# Shaping a minibinder against PcaG

The target is PcaG from the Mycobacterium simiae complex.

Target sequence: MAELPCTPGQTVGPFLHLGLPCTGEPADGPDAVRLHGTVYDGDGAPIPDALVELWQAEARWGRAATDTDGHYRFTTVVPGNPPFFAITVFARGLLDRLFTRAYLPGVDPDADPVLGTVDADRRPTMLCVAEGRADYRFDIRLQGPRETVFLAYRGAGG

Starting binder sequence: MSKYELIFKLAQAFAKALREKGYSDEKIIDLVQEYIQILTYIFFPDNPPDEAGRPDNVVVEVN

Co-folded model of the target and the binder:
């Protein structure tokens, strides 16, 4: 094996690779960014083997499993419009697949039809934190006092 | 292929078709997420079919 892969993260795009190598896009690449974070249960413990799925502008998507420390990662591009990563999470012990969004920092919540309807004290659970070097952190808390706001898409009863 | 993989592949095909028909990226994301919700309900019938959260979750509707 030549270069050690970036597992469990995946490059966002037409590739769907659970645990495939990520040789790392340069931090100074023109459009490359990293999105990463930790999935936590209601007690604040990391959840390994959670499945995180990503959808964003320009028909980009990805899948990643969390590692033994509950970490997931994607190499992707900054979403233009809409300015968020659409996220799904599924893990053993969940009753259902959970949907959320990781909005870019600096988004105007009043300009977004979904984020604008979220109580202001809960909005931070739907925002990425910029970490420099084209790097965004988005932690996902499935339960508890800092629980991430989740979404229901209309017509789910189909 | 697992049901998770099947749902994801169906969602990708749906997204591609919507893009070819000229839907905006915002609309494609919303429709694809709704489609994933529907497929999850169909393929995992043992899961509760309730509105997407748990009773105590903060759940915001997307139209």
């Amino acid at each position: 094996m030549a270069e050690l892969p970036c597992t469990p993260g995946q490059t966002v795009g037409p590739f769907l690779h659970l645990g495939l190598p990520c040789t790392g896009e340069p931090a100074d690449g023109p459009d490359a960014v990293r999105l990463h974070g930790t999935v936590y249960d209601g007690d604040g413990a990391p959840i390994p083997d959670a499945l995180v799925e990503l959808w964003q502008a320009e028909a980009r998507w990805g899948r990643a499993a969390t590692d033994t420390d509950g970490h997931y990662r994607f190499t992707t591009v900054v979403p233009g419009n809409p300015p968020f990563f659409a996220i799904t999470v599924f893990a053993r012990g969940l009753l259902d697949r959970l949907f959320t969004r990781a909005y870019l920092p600096g988004v105007d919540p009043d300009a977004d039809p979904v984020l604008g309807t979220v109580d202001a004290d809960r909005r931070p659970t739907m925002l990425c934190v910029a970490e420099g070097r084209a790097d965004y952190r988005f932690d996902i808390r499935l339960q508890g006092p800092r629980e991430t706001v989740f979404l229901a898409y209309r017509g789910a009863g189909g | 292929m697992s049901k998770y993989e099947l749902i994801f592949k169906l969602a990708q095909a749906f997204a591609k078709a919507l893009r070819e028909k000229g839907y905006s990226d915002e609309k494609i994301i919303d429709l694809v997420q709704e489609y994933i919700q529907i497929l999850t309900y169909i393929f995992f019938p043992d899961n509760p079919p309730d509105e997407a959260g748990r009773p105590d979750n903060v759940v915001v509707e997307v139209n």

All structures and outcomes here are computed predictions rather than measurements, so real binding may differ.

## The helices and the surface around target Trp55

The first step puts aspartate in place of Tyr41, in the binder's second helix, and scores above the starting design. Neither side chain holds a steady contact with the target here, although binder Asn57 now reaches target Phe150. The local contacts leave the gain unexplained. This design becomes the baseline, which is replaced only when a mutation scores above it.

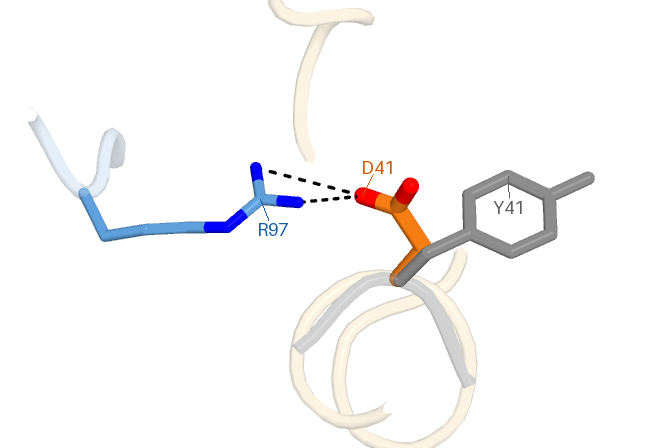
Aspartate (orange) in place of binder Tyr41 (gray), with target Arg97 (blue). In every panel, a dashed line is a polar contact in that particular model; some don't hold up in repeat predictions, and the text doesn't count them.

Glutamate in place of Asp25, early in the same helix, scores far below the baseline. Both acids rest against target Ala57 and hydrogen-bond to the backbone of target Glu58. Farther off, binder Asn47 loses its hydrogen bond to target Leu95, and binder Arg54 leaves target Leu98. The local contacts give no explanation, though a longer side chain may make the same bond only with strain.

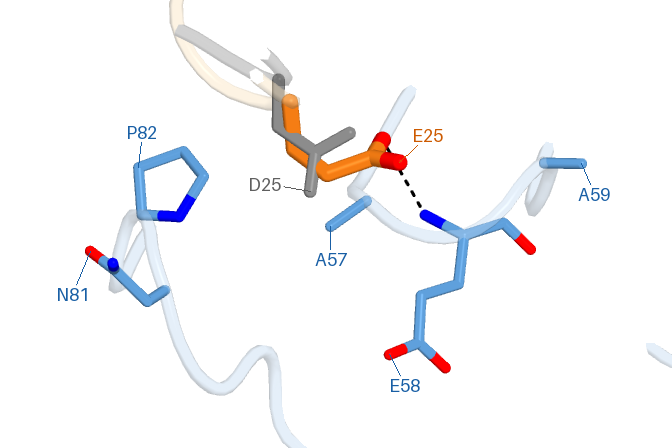
Glutamate in place of binder Asp25, with target Ala57, Glu58 and Pro82.

With arginine in place of Ala15, in the binder's first helix, the design scores below the baseline. The alanine only grazes target Trp55, whereas arginine lies against target Trp55, Ala59 and Trp61. However, binder Arg19, a helical turn away, loses contact with target Glu58, so the added bulk may displace a useful neighbour.

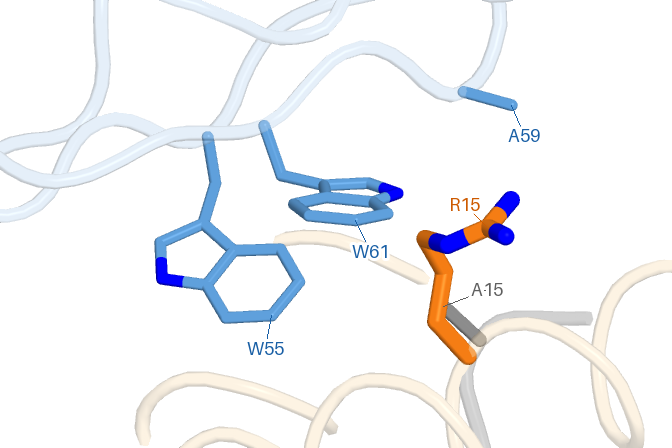
Arginine in place of binder Ala15, with target Trp55, Ala59 and Trp61.

Glutamate in place of Ala11, also in the first helix, scores far below the baseline. It keeps the contact with target Trp55 and forms a salt bridge to target Arg97, but sits close to the like charge of target Glu53. The binder shifts, and its Phe8 and Ile36 both come off the tryptophan. Repulsion and crowding probably outweigh the new bridge.

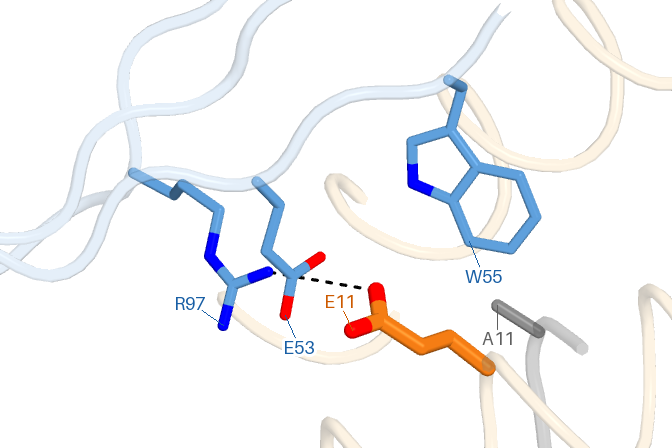
Glutamate in place of binder Ala11, with target Glu53, Trp55 and Arg97.

## The paired strand and the second helix

Lysine in place of Val60, in the binder's strand, scores below the baseline. The valine nestles among target Val114, Leu151 and Tyr153 while its backbone pairs with target Ala152 and Arg154. With lysine the pairing slides to target Phe150 and Ala152, as in the starting design, and the side chain touches target Val118 and hydrogen-bonds to the backbone of target Thr117. A charged tip seems ill suited to the valine's hydrophobic site.

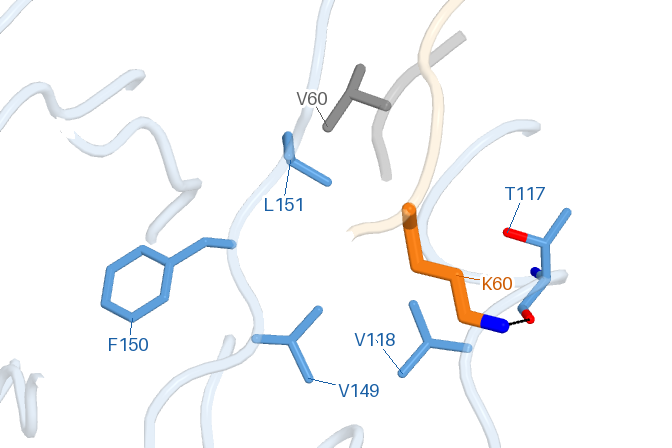
Lysine in place of binder Val60, the old binder overlaid on the new pose, with target Thr117, Val118 and Phe150.

Proline in place of Glu34, in the binder's second helix, scores far below the baseline. Contact with target Tyr153 survives, but the hydrogen bond to the backbone of target Gly155 disappears. Proline also lacks the amide hydrogen that a helix relies on, so distortion may matter as much as the missing bond.

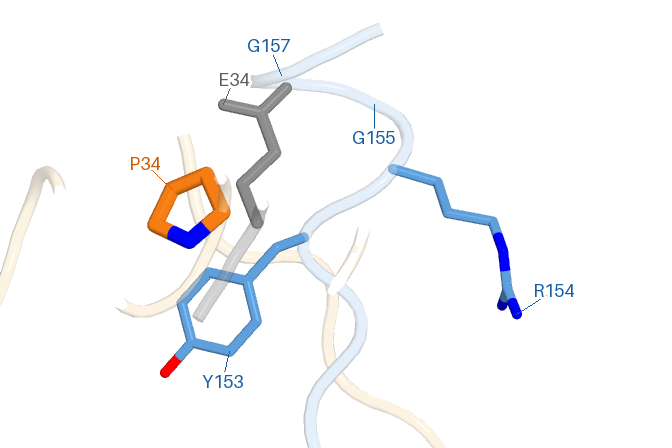
Proline in place of binder Glu34, with target Tyr153, Arg154 and Gly155.

The next step, tyrosine in place of binder Ile36, scores far below the baseline. From the second helix, the isoleucine meets the rings of target Trp55 and Phe99. Tyrosine keeps the phenylalanine, touches target Thr88 and hydrogen-bonds to target Glu53 and Arg97, but gives up the tryptophan. New polar bonds apparently cannot replace a compact hydrophobic fit.

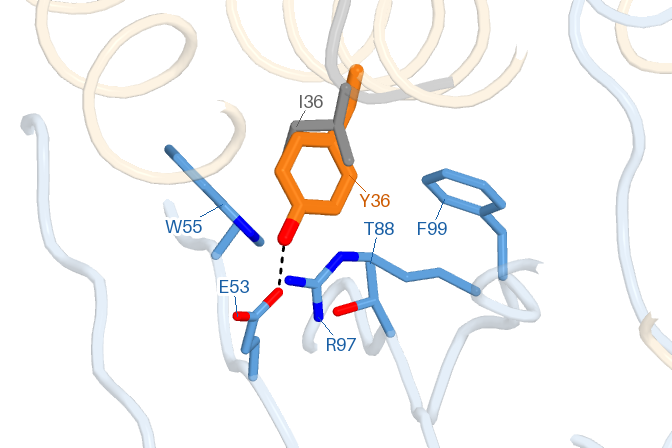
Tyrosine in place of binder Ile36, with target Glu53, Trp55, Arg97 and Phe99.

Methionine in place of Gln33, a turn earlier in that helix, scores about level with the baseline and is not kept. It retains the glutamine's contacts with target Phe99 and Tyr153 and adds target Trp55 and Ala86. The site seems to accept either flexible, neutral side chain, with no clear reward for extra hydrophobic contact.

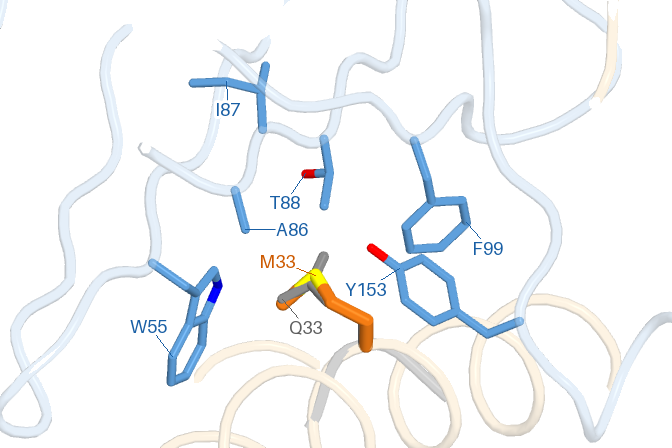
Methionine in place of binder Gln33, with target Trp55, Ala86, Phe99 and Tyr153.

Back on the binder's strand, phenylalanine in place of Val58 scores below the baseline. The valine fits against target Val118, Val149 and Leu151 and pairs with the backbone of target Phe150 and Ala152. The ring instead lies by target Glu147 and Val149, and the pairing with Ala152 is lost. It is probably too bulky for the original site, and a new salt bridge from binder Asp41 to target Arg154 does not compensate.

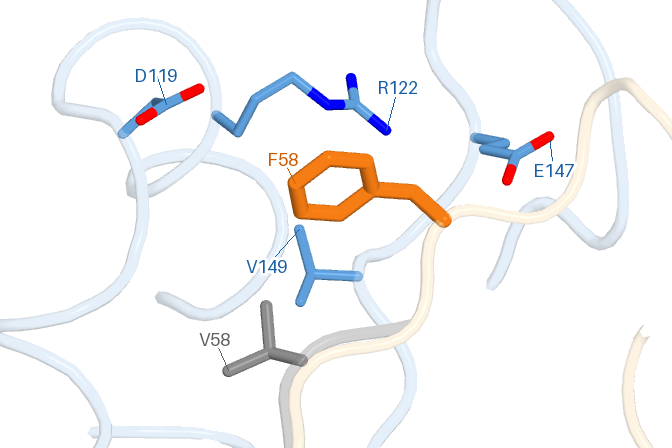
Phenylalanine in place of binder Val58, the old binder overlaid on the new pose, with target Glu147 and Val149.

Glutamine in place of Glu26, early in the binder's second helix, scores much the same as the baseline, which stands. Both side chains lean on target Pro82, and glutamine also reaches target Phe84. The negative charge here looks dispensable.

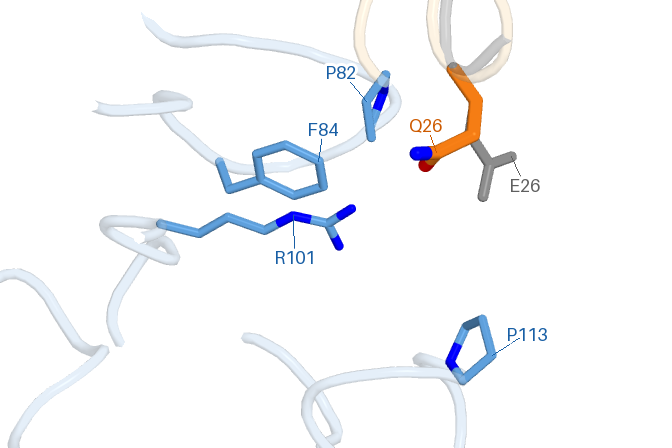
Glutamine in place of binder Glu26, with target Pro82 and Phe84.

Isoleucine in place of Val62, near the end of the binder's strand, scores below the baseline. The valine lies against target Tyr153 and Arg154 and pairs with the latter's backbone. Isoleucine pairs with target Ala152 and settles among target Val114, Leu151 and Tyr153, the site that binder Val60 fills in the baseline. Even this small addition appears to favor a different strand register.

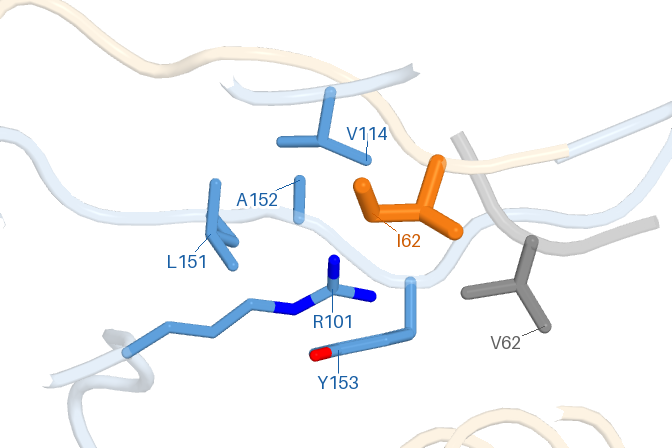
Isoleucine in place of binder Val62, the old binder overlaid on the new pose, with target Val114, Leu151 and Tyr153.

## The connecting loop and the helical face

Tyrosine in place of Asn47, in the loop after the binder's second helix, scores below the baseline. The asparagine touches target Leu95 and hydrogen-bonds to its backbone, while tyrosine finds no lasting partner. The short amide probably tethers the loop in a way the ring cannot.

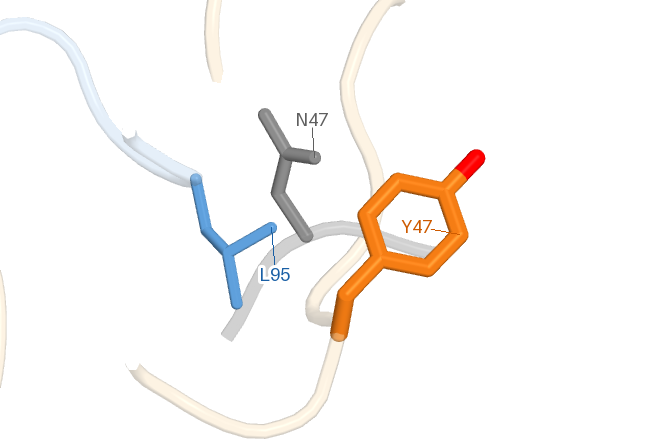
Tyrosine in place of binder Asn47, with target Leu95.

With lysine in place of Gln33, in the binder's second helix, the design scores far below the baseline. Glutamine sits against target Phe99 and Tyr153, but the lysine variant cannot be placed reliably, so its contacts are unknown. Since methionine is tolerated, the likely trouble is burying a positive charge in a largely hydrophobic site.

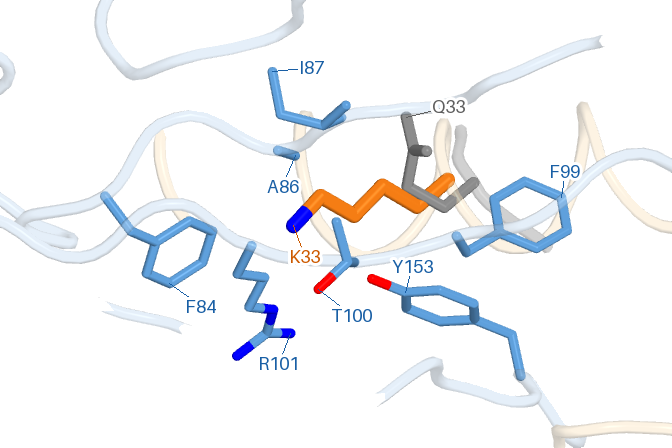
Lysine in place of binder Gln33, overlaid on the baseline pose, with target Phe99, Arg101 and Tyr153.

Leucine in place of binder Asp25 scores far below the baseline. The prediction settles on no trustworthy arrangement of the complex. A leucine side chain cannot reproduce the aspartate's hydrogen bond to the backbone of target Glu58, which may contribute to the drop.

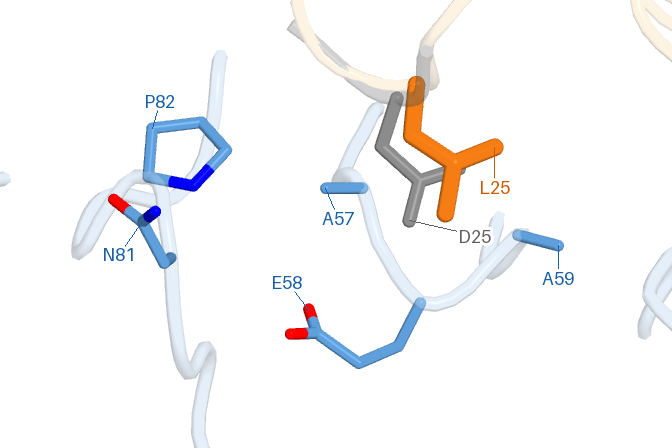
Leucine in place of binder Asp25, with target Ala57, Glu58 and Pro82.

Asparagine in place of binder Asp25 scores below the baseline. It stays against target Ala57 but loses the bond to target Glu58, and binder Arg19 and Ile29 rearrange their contacts. Taken with glutamate and leucine, this suggests that the position needs both a carboxylate and a short reach.

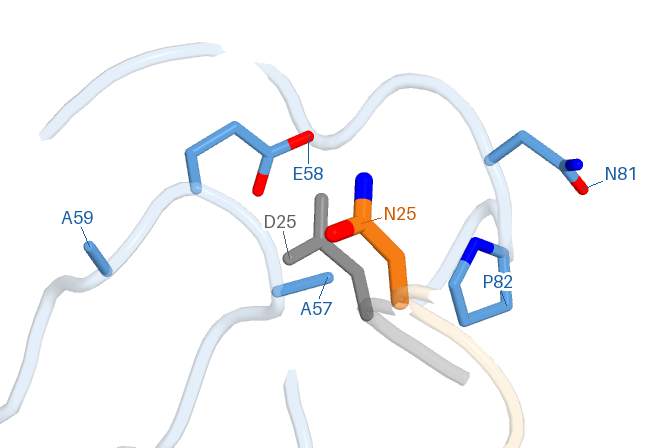
Asparagine in place of binder Asp25, with target Ala57, Glu58 and Pro82.

In the binder's first helix, leucine in place of Phe8 scores far below the baseline. The ring spreads across target Glu53, Trp55, Trp61, Gly62 and Arg63, and leucine retains only the arginine. Hydrophobicity alone seems insufficient where a broad, flat side chain covers so much surface.

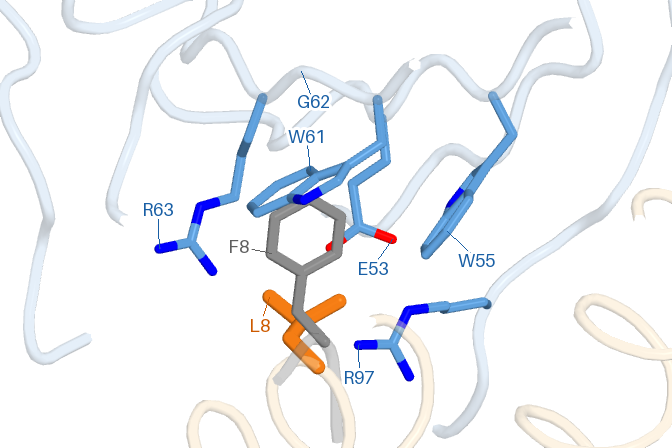
Leucine in place of binder Phe8, with target Glu53, Trp55, Trp61 and Arg63.

Asparagine in place of Asp41, in the binder's second helix, scores below the baseline. Neither residue touches the target steadily, so direct contacts do not account for the difference. Aspartate outscores both tyrosine and its own neutral counterpart, which suggests a role for charge, perhaps through attraction to nearby target Arg97.

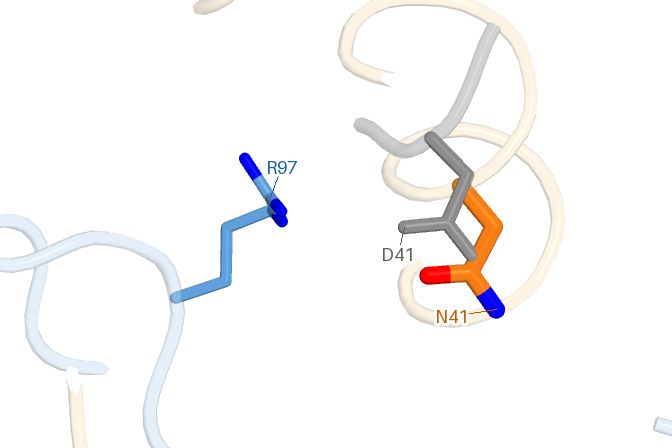
Asparagine in place of binder Asp41, with target Arg97.

Arginine in place of Asn57, in the loop just before the binder's strand, scores above the baseline and is kept. Asparagine touches only target Phe150, whereas arginine extends along target Phe150, Leu151 and Ala152. It forms no salt bridge, so its length may be what helps, by steadying the entry to the strand. Elsewhere, binder Gln37 gains contact with target Arg97, and binder Thr40 with target Phe90. Binder Arg54 leaves target Leu98, as it does in many lower-scoring steps, so that loss alone is unlikely to explain them.

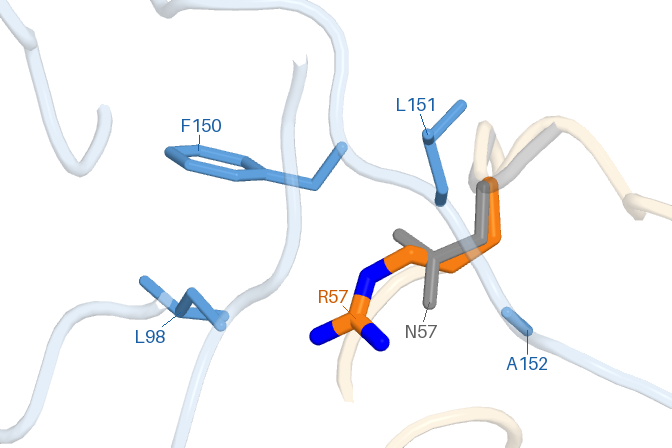
Arginine in place of binder Asn57, with target Leu98, Phe150, Leu151 and Ala152.

## The whole interface

The best design carries aspartate in place of Tyr41 and arginine in place of Asn57, and it scores far above the start. Its interface is predicted with confidence, and here binder Asp41 does form a salt bridge with target Arg97.

Final binder sequence: MSKYELIFKLAQAFAKALREKGYSDEKIIDLVQEYIQILTDIFFPDNPPDEAGRPDRVVVEVN

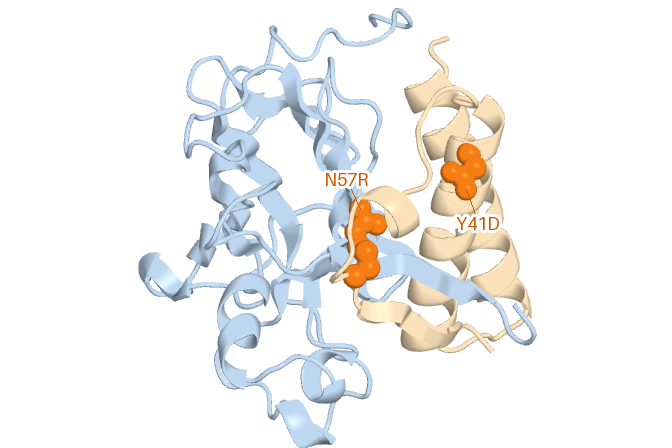
The whole final complex, with the target pale blue, the binder pale orange and the mutated side chains as orange spheres.

The predictions favor a binder that covers the surface around target Trp55 with closely fitted nonpolar side chains: an aromatic ring at binder position 8, a small residue at 11 and a compact, branched one at 36. Alanine is preferred to arginine at 15, and position 33 accepts neutral glutamine or methionine but not lysine.

Around that core, the favored binder residues are aspartate at 25 and asparagine at 47, both bonding to target backbone, and a negative charge at 41. Glutamate is preferred to proline at 34, while charge at 26 appears optional.

Along target Phe150 to Arg154, the predictions favor a paired binder strand with valines at 58, 60 and 62, preceded by a long side chain such as arginine at 57. They disfavor added bulk or charge at those valines, proline within the helix, an acid beside target Glu53, and new polar bonds gained at the cost of contact with target Trp55.